The target is a profilin superfamily protein from Hexamita inflata: MISTGYAIMTIEEQKCNILTQNNIKFDEQNLLKLLVTREQAITIGMKINDQRYEVYQYEKKDGELQIQGRTQSMESGFAVVVIDKHLAITYYDYPLLAPSCIKWVKEQLIQVMKK

The starting binder is a nanobody, numbered sequentially along its chain: QVQLQESGGGLVQAGGSLRLSCAASERSSSIKIMGWFRQAPGREREFLAQINVILGLTYYAESVKDRTTISRDNAKNTVYLEMNNLNADDTGIYFCAASREWDRLDPRKVNYWGQGTQVTVSS

Computed backbone of the complex, before any changes:
Amino acid sequence: MISTGYAIMTIEEQKCNILTQNNIKFDEQNLLKLLVTREQAITIGMKINDQRYEVYQYEKKDGELQIQGRTQSMESGFAVVVIDKHLAITYYDYPLLAPSCIKWVKEQLIQVMKK
Amino acid sequence: QVQLQESGGGLVQAGGSLRLSCAASERSSSIKIMGWFRQAPGREREFLAQINVILGLTYYAESVKDRTTISRDNAKNTVYLEMNNLNADDTGIYFCAASREWDRLDPRKVNYWGQGTQVTVSS
């Protein structure tokens, strides 16, 4: 496992259906609002385990949505990956790096989608 | 090629409701967002509402959010617009729009437009 914590879910009708959750606490309504528009995601940011993350990247590519953010201190980052109706959210504390953690959580997401 | 077909327009009494449908001609696996605009004579197209057809997330124009509902039926590749408490300012052509992007509908970036359906509100 190459992340500090993560969750995998499906999203349907404005509800998060959690499939796996490991060492992560977040507000589902906050998460859903991140997914509506880029402007809203940047404006509201994300709260995970009582820490606030600012969004700095919102990338739409090949049917995927990827959101990245970090705390103001830059000691922790988070990412969201959405493929079809499946979503993974992860956060990663220093010295874990965003590319490795995102790759790992995306692999977990894809495995769940195969089931 | 996705084609969008609106229905449900026509003459409505002031204070009444409209219920519009927009059917897509095929399953829209690449389509992420569908929504509605309207255009009164001499005015630009005005965004009303959108729905993410994958996730079900909705977004509304502030001016109409208190009386407007957008919904979907993915089995029918159809989205619906319901708007209540109509007045004369709601008269216009209502357009369905679809986008492949995960963001707010932007009329300059819409991938597919319907032909539009006239709604006329009488006093």

All structures are computed, and each effect comes from comparing predicted interfaces rather than from measurement.

Assuming the binder acquires Gly56 to Leu and Thr58 to His, the complex is predicted to be less stable. Both original CDR2 residues graze target Gln14, and the variant cannot be placed reliably. Glycine permits backbone shapes that leucine resists, which may matter in this loop. The starting design remains the incumbent.

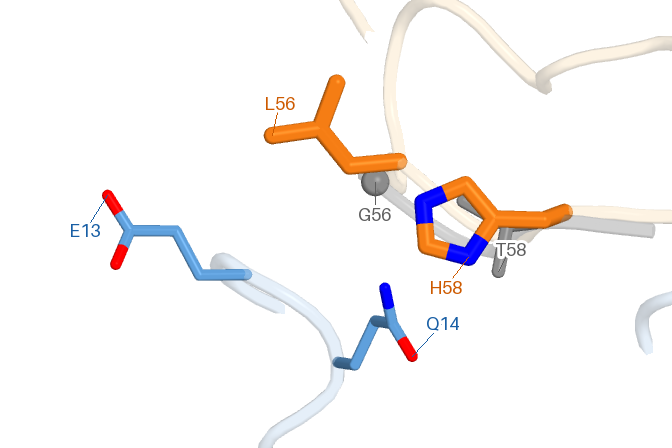
Gly56 to Leu and Thr58 to His near target Glu13 and Gln14, with old side chains gray, new ones orange and target residues blue. Only one of the repeated predictions is pictured each time, with dashes for its possible hydrogen bonds; the text counts only contacts that most of the models share.

The predicted verdict on Gly56 to Val with Arg104 to His is greatly reduced binding. Arg104, in CDR3, forms a salt bridge with target Glu39 that a shorter, mostly neutral histidine is unlikely to keep. Valine may also strain CDR2, but no dependable model emerges to show either effect.

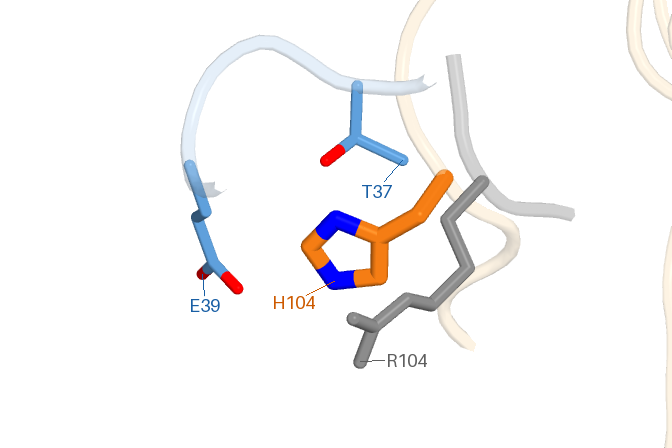
Arg104 to His near target Thr37 and Glu39.

With Ile54 to Arg and Leu55 to Gln in place, the binder is predicted to underperform the incumbent by far. In CDR2, Ile54 rests against target Asp84 and Lys85, and Leu55 against target Ile11 and Lys85. The variant's position is uncertain, but polar replacements plausibly forfeit this hydrophobic contact.

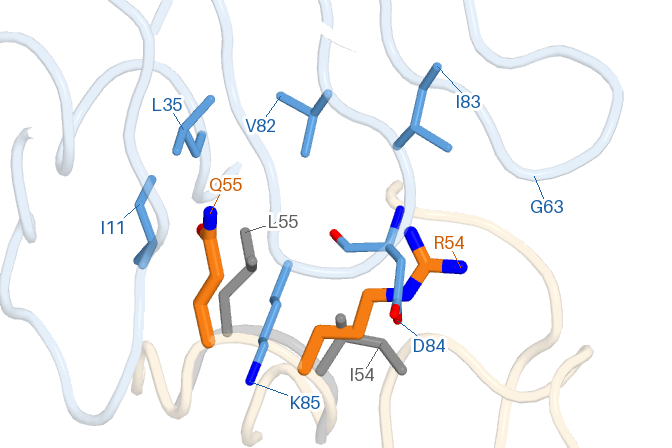
Ile54 to Arg and Leu55 to Gln, laid onto the earlier pose, near target Ile11, Asp84 and Lys85.

If Tyr59 to Phe and Lys109 to Asp are applied, binding is expected to go up. Tyr59, in CDR2, lies against target Val36; without the hydroxyl, the ring also meets target Thr37, perhaps fitting this surface better. Position 109, in CDR3, makes no lasting contact either way. Elsewhere, Trp102 gains a hydrogen bond to the backbone of target Gly63, while the salt bridges of Glu101 and Arg104 are lost. This variant becomes the incumbent.

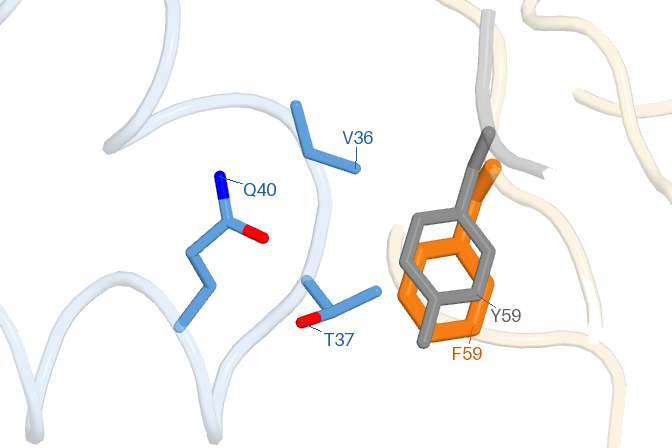
Tyr59 to Phe near target Val36, Thr37 and Gln40.

Assuming the binder takes on Asp103 to Asn and Arg104 to Tyr, the modelled complex is much less stable. Asp103, in CDR3, hydrogen-bonds to the backbone of target Arg38 and forms a salt bridge with target Lys60. Neutral asparagine merely leans on Lys60. Tyrosine keeps the arginine's contact with target Thr37, so losing the acid between two basic residues is the likelier cause.

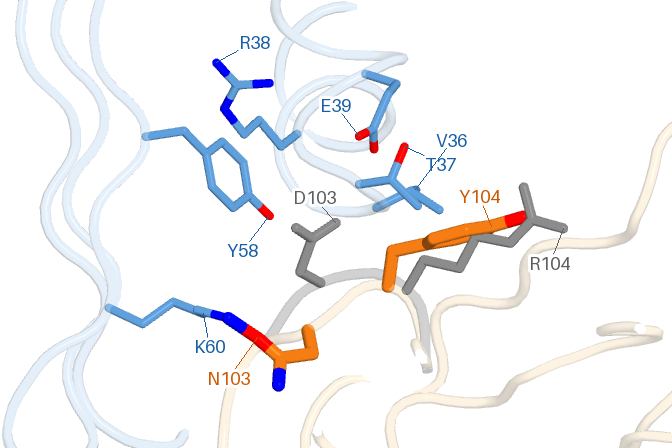
Asp103 to Asn and Arg104 to Tyr near target Thr37, Arg38 and Lys60.

For Lys32 to Thr with Glu101 to Ala, the computed verdict is improved binding. In CDR1, Lys32 lies against target Gly63, whereas threonine hydrogen-bonds to target Lys60. Glu101 now only brushes the target, so alanine probably sacrifices little. The backbones of binder Ser30 and Arg100 also bond to Lys60, which may outweigh the loss of CDR2 hydrogen bonds to target Gln14. Both substitutions are carried forward.

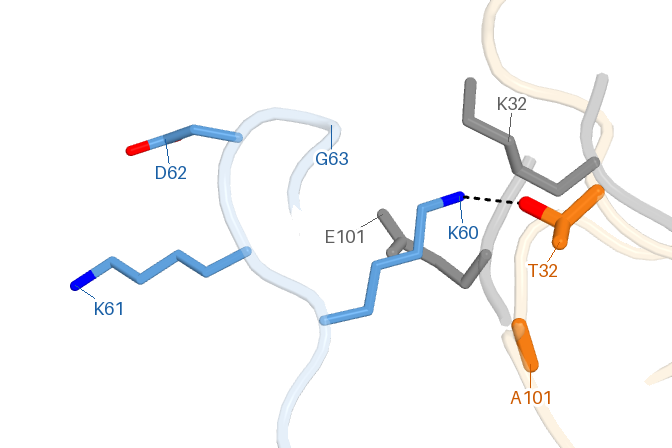
Lys32 to Thr and Glu101 to Ala near target Lys60 and Gly63.

Carrying Ile54 to Tyr, Leu55 to Glu, Phe59 to Leu and Arg104 to Gln, the binder falls far below the incumbent in the prediction. No trustworthy arrangement is found. Glutamate is a reasonable suspect, since it puts a charge where leucine meets target Ile11, but the other substitutions also alter contacting residues.

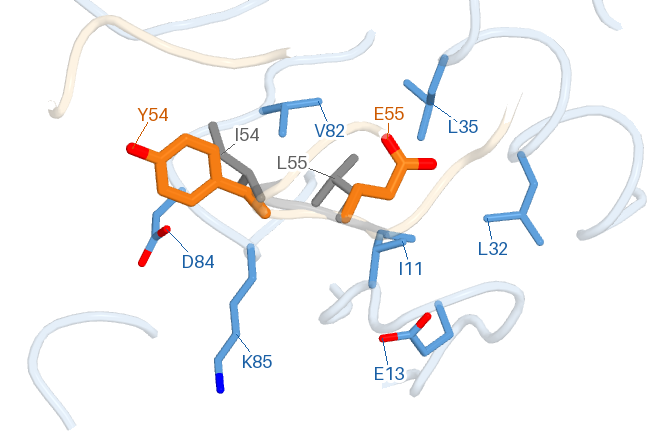
Ile54 to Tyr and Leu55 to Glu, laid onto the earlier pose, near target Ile11, Asp84 and Lys85.

If Thr32 to Lys and Phe59 to Tyr are applied, predicted binding drops sharply. Lysine returns to target Gly63, and the hydrogen bonds from Thr32, Ser30 and Arg100 to target Lys60 disappear. Tyrosine touches target Val36 and Thr37 just as phenylalanine does, so its contacts reveal no penalty. The incumbent stands.

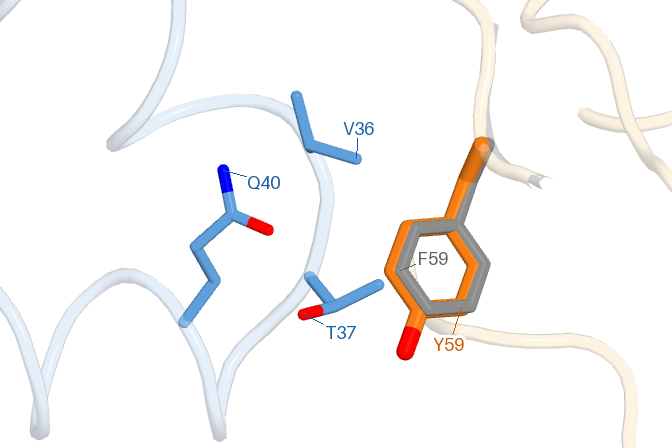
Phe59 to Tyr near target Val36, Thr37 and Gln40.

Assuming the binder acquires Thr32 to Lys, Val53 to Ile, Arg100 to Asp and Ala101 to Glu, the complex is expected to be more stable. Arg100 offers target Lys60 a backbone hydrogen bond and Ala101 offers nothing steady, whereas both new CDR3 acids form salt bridges with it. Lys32 gives up threonine's bond to Lys60 for one to the backbone of target Gly63, and position 53 stays out of steady contact. Charge complementarity probably helps, though no substitution is isolated. This is the new incumbent, and it shows that Lys32 is acceptable with these neighbors.

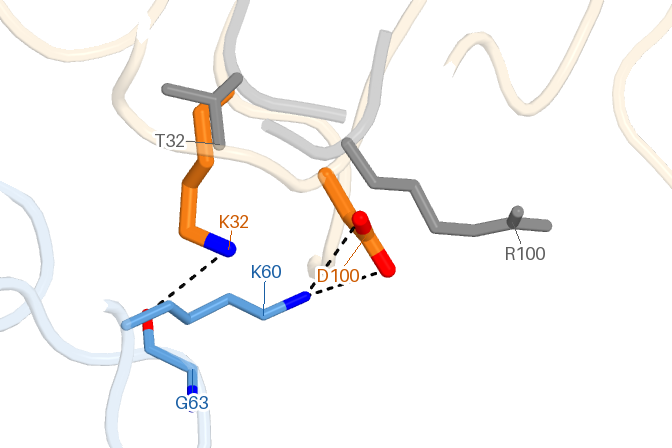
Thr32 to Lys and Arg100 to Asp near target Lys60 and Gly63.

The predicted verdict on Gln50 to Leu, Phe59 to Leu, Asp100 to Gln and Asp103 to Glu is much weaker binding. The variant has no credible placement. Glutamine removes a charge paired with target Lys60, and glutamate may be too long to copy Asp103, whose salt bridge is now with target Arg38. The leucines also reshape the surface facing target Val36 and Thr37.

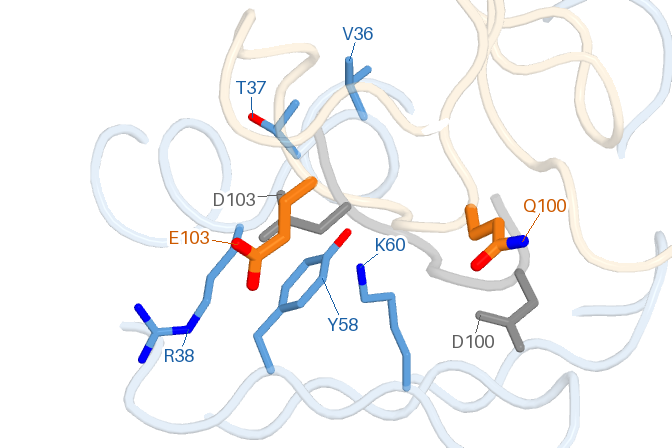
Asp100 to Gln and Asp103 to Glu near target Arg38 and Lys60.

With Leu57 to His and Trp102 to Ile in place, the binder is predicted to trail the incumbent widely. Leu57, in CDR2, nestles against target Leu32, Leu35 and Val36 on a helix. Trp102, in CDR3, covers target Lys60, Glu64, Leu65 and Val82. The new geometry is unresolved, but histidine seems too polar for the first site and isoleucine too small for the second.

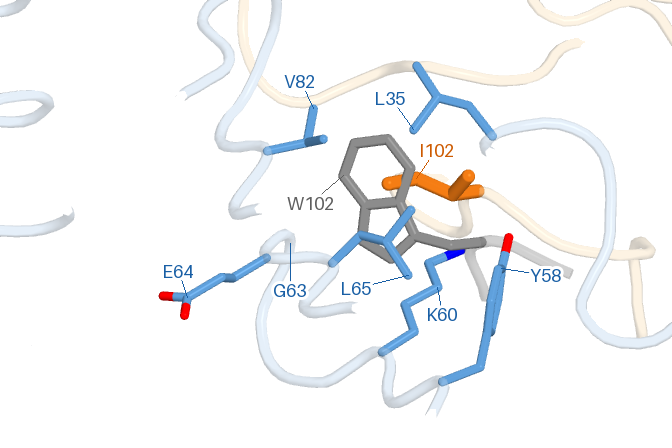
Trp102 to Ile near target Lys60, Glu64, Leu65 and Val82.

If Leu55 to Ile, Gly56 to Ser, Phe59 to Ala and Glu101 to Asp are applied, modelled binding falls steeply. No reliable complex results. Leu55 now fits among target Ile11, Leu35, Val82 and Lys85, where even different branching might matter. Alanine removes the ring beside target Val36, serine restricts the loop, and aspartate shortens the reach to target Lys60, so any could contribute.

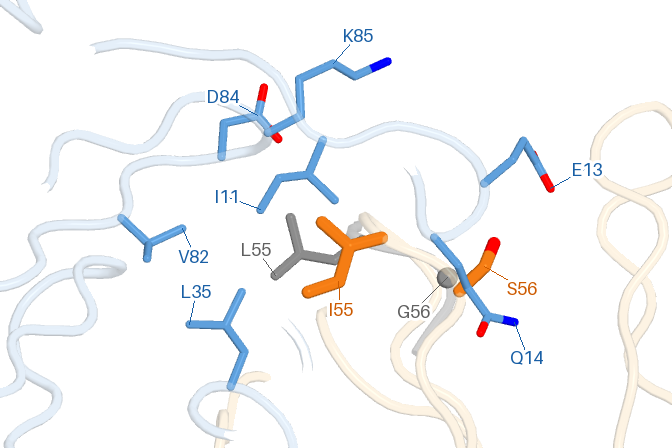
Leu55 to Ile and Gly56 to Ser near target Ile11, Gln14, Leu35 and Val82.

Assuming the binder takes on Ser28 to Thr, Phe59 to Tyr, Trp102 to Tyr and Asn111 to Asp, the predicted complex is less stable. Tyr102 preserves tryptophan's hydrogen bonds to target Tyr58 and Gly63 but no longer reaches target Val82, suggesting that the larger ring fills the site better. Tyr59 keeps the ring's contacts, although neighboring Leu57 loses target Val36. Positions 28 and 111 make no lasting contact.

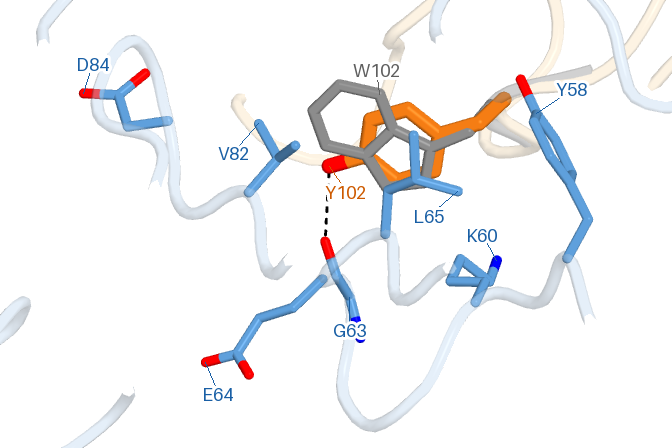
Trp102 to Tyr near target Tyr58, Gly63, Leu65 and Val82.

For Phe59 to Tyr, Asp100 to Asn, Arg104 to Glu and Arg108 to Asp, the computed verdict is greatly reduced binding. Asn100 loses the salt bridge to target Lys60, as does the unchanged Glu101. Glu104 still touches target Thr37 but brings negative charge near target Glu39. Both effects plausibly hurt, whereas positions 59 and 108 show no change in contacts.

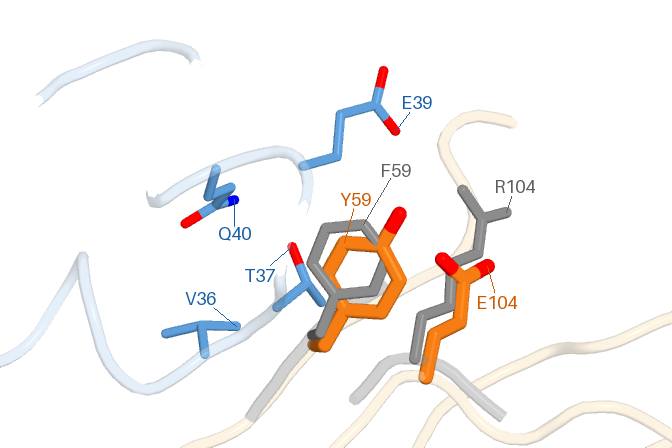
Phe59 to Tyr and Arg104 to Glu near target Val36, Thr37 and Glu39.

With Leu55 to Ala, Phe59 to Tyr, Trp102 to Asn and Asp103 to Ile in place, the binder is expected to underperform the incumbent heavily. The prediction settles on no convincing orientation. Shrinking Leu55 and Trp102 probably uncovers the hydrophobic surface around target Val82, and isoleucine cannot pair with the charge of target Arg38.

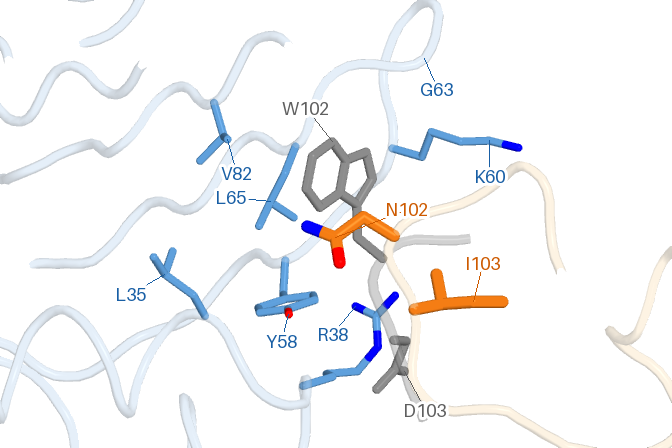
Trp102 to Asn and Asp103 to Ile, laid onto the earlier pose, near target Arg38, Lys60, Leu65 and Val82.

If Leu55 to Arg and Asp103 to Trp are applied, predicted binding goes down a long way. The variant's placement is again doubtful. Arginine would bring positive charge to a hydrophobic patch bordered by target Lys85, while bulky tryptophan replaces the small acid that grips target Arg38.

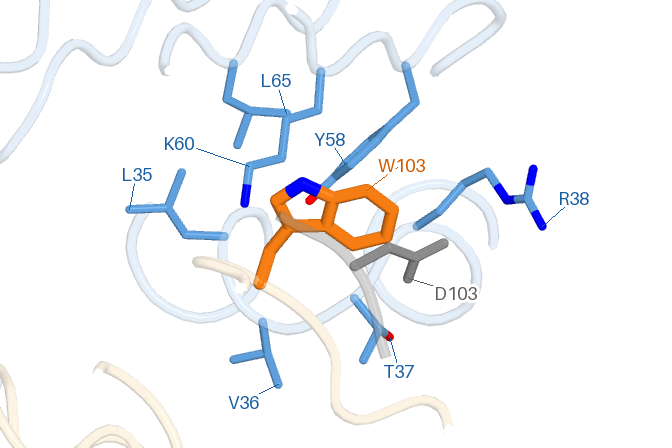
Asp103 to Trp near target Thr37, Arg38 and Lys60.

Assuming the binder acquires Asp100 to Asn and Trp102 to Tyr, the complex is predicted to be much less stable. Position 100 trades its salt bridge with target Lys60 for a backbone hydrogen bond. Tyr102 loses contact with target Val82 and the backbone bond to target Tyr58. The earlier Tyr102 variant kept Asp100 and suffered less, hinting that this charge matters, although other positions differed too.

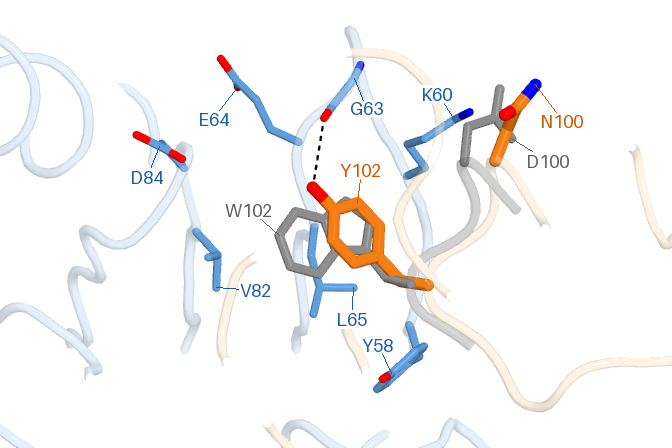
Asp100 to Asn and Trp102 to Tyr near target Tyr58, Lys60 and Val82.

The incumbent is therefore the best design overall, with a confidently modelled interface and far better predicted binding than the start. It retains Val53 to Ile, Tyr59 to Phe, Arg100 to Asp and Lys109 to Asp, while Lys32 and Glu101 are restored.

Its sequence is: QVQLQESGGGLVQAGGSLRLSCAASERSSSIKIMGWFRQAPGREREFLAQINIILGLTFYAESVKDRTTISRDNAKNTVYLEMNNLNADDTGIYFCAASDEWDRLDPRDVNYWGQGTQVTVSS

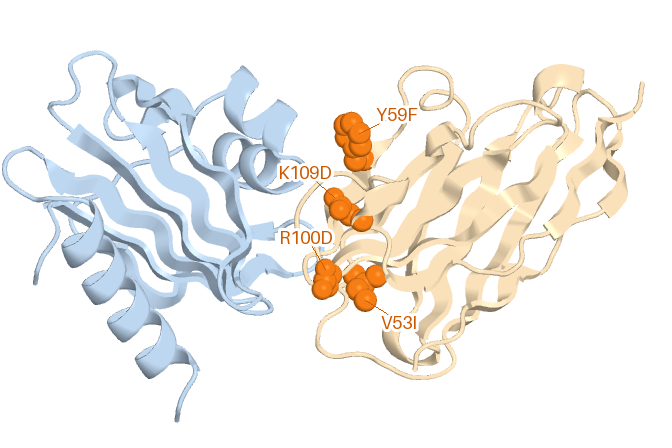
The final complex, with the target pale blue, the binder pale orange and side chains that differ from the start as orange spheres.

Because substitutions always come in groups, preferences at single positions are inferences. The predictions favor a hydrophobic CDR2, with Ile54, Leu55 and Leu57 covering the target from Lys85 and Ile11 to Leu35, Gly56 left small, and phenylalanine at position 59 against target Val36 and Thr37. In CDR3 they favor the large ring of Trp102 over target Leu65 and Val82, flanked by acids: Asp100 and, less critically, Glu101 for target Lys60, and Asp103 for target Arg38. Binder Arg104 against target Thr37 and the untested framework Arg72 against target Glu13 complete the main contacts. They disfavor polar or charged replacements for the CDR2 leucines, smaller side chains at 102, neutralizing Asp100 or Asp103, and placing an acid beside target Glu39.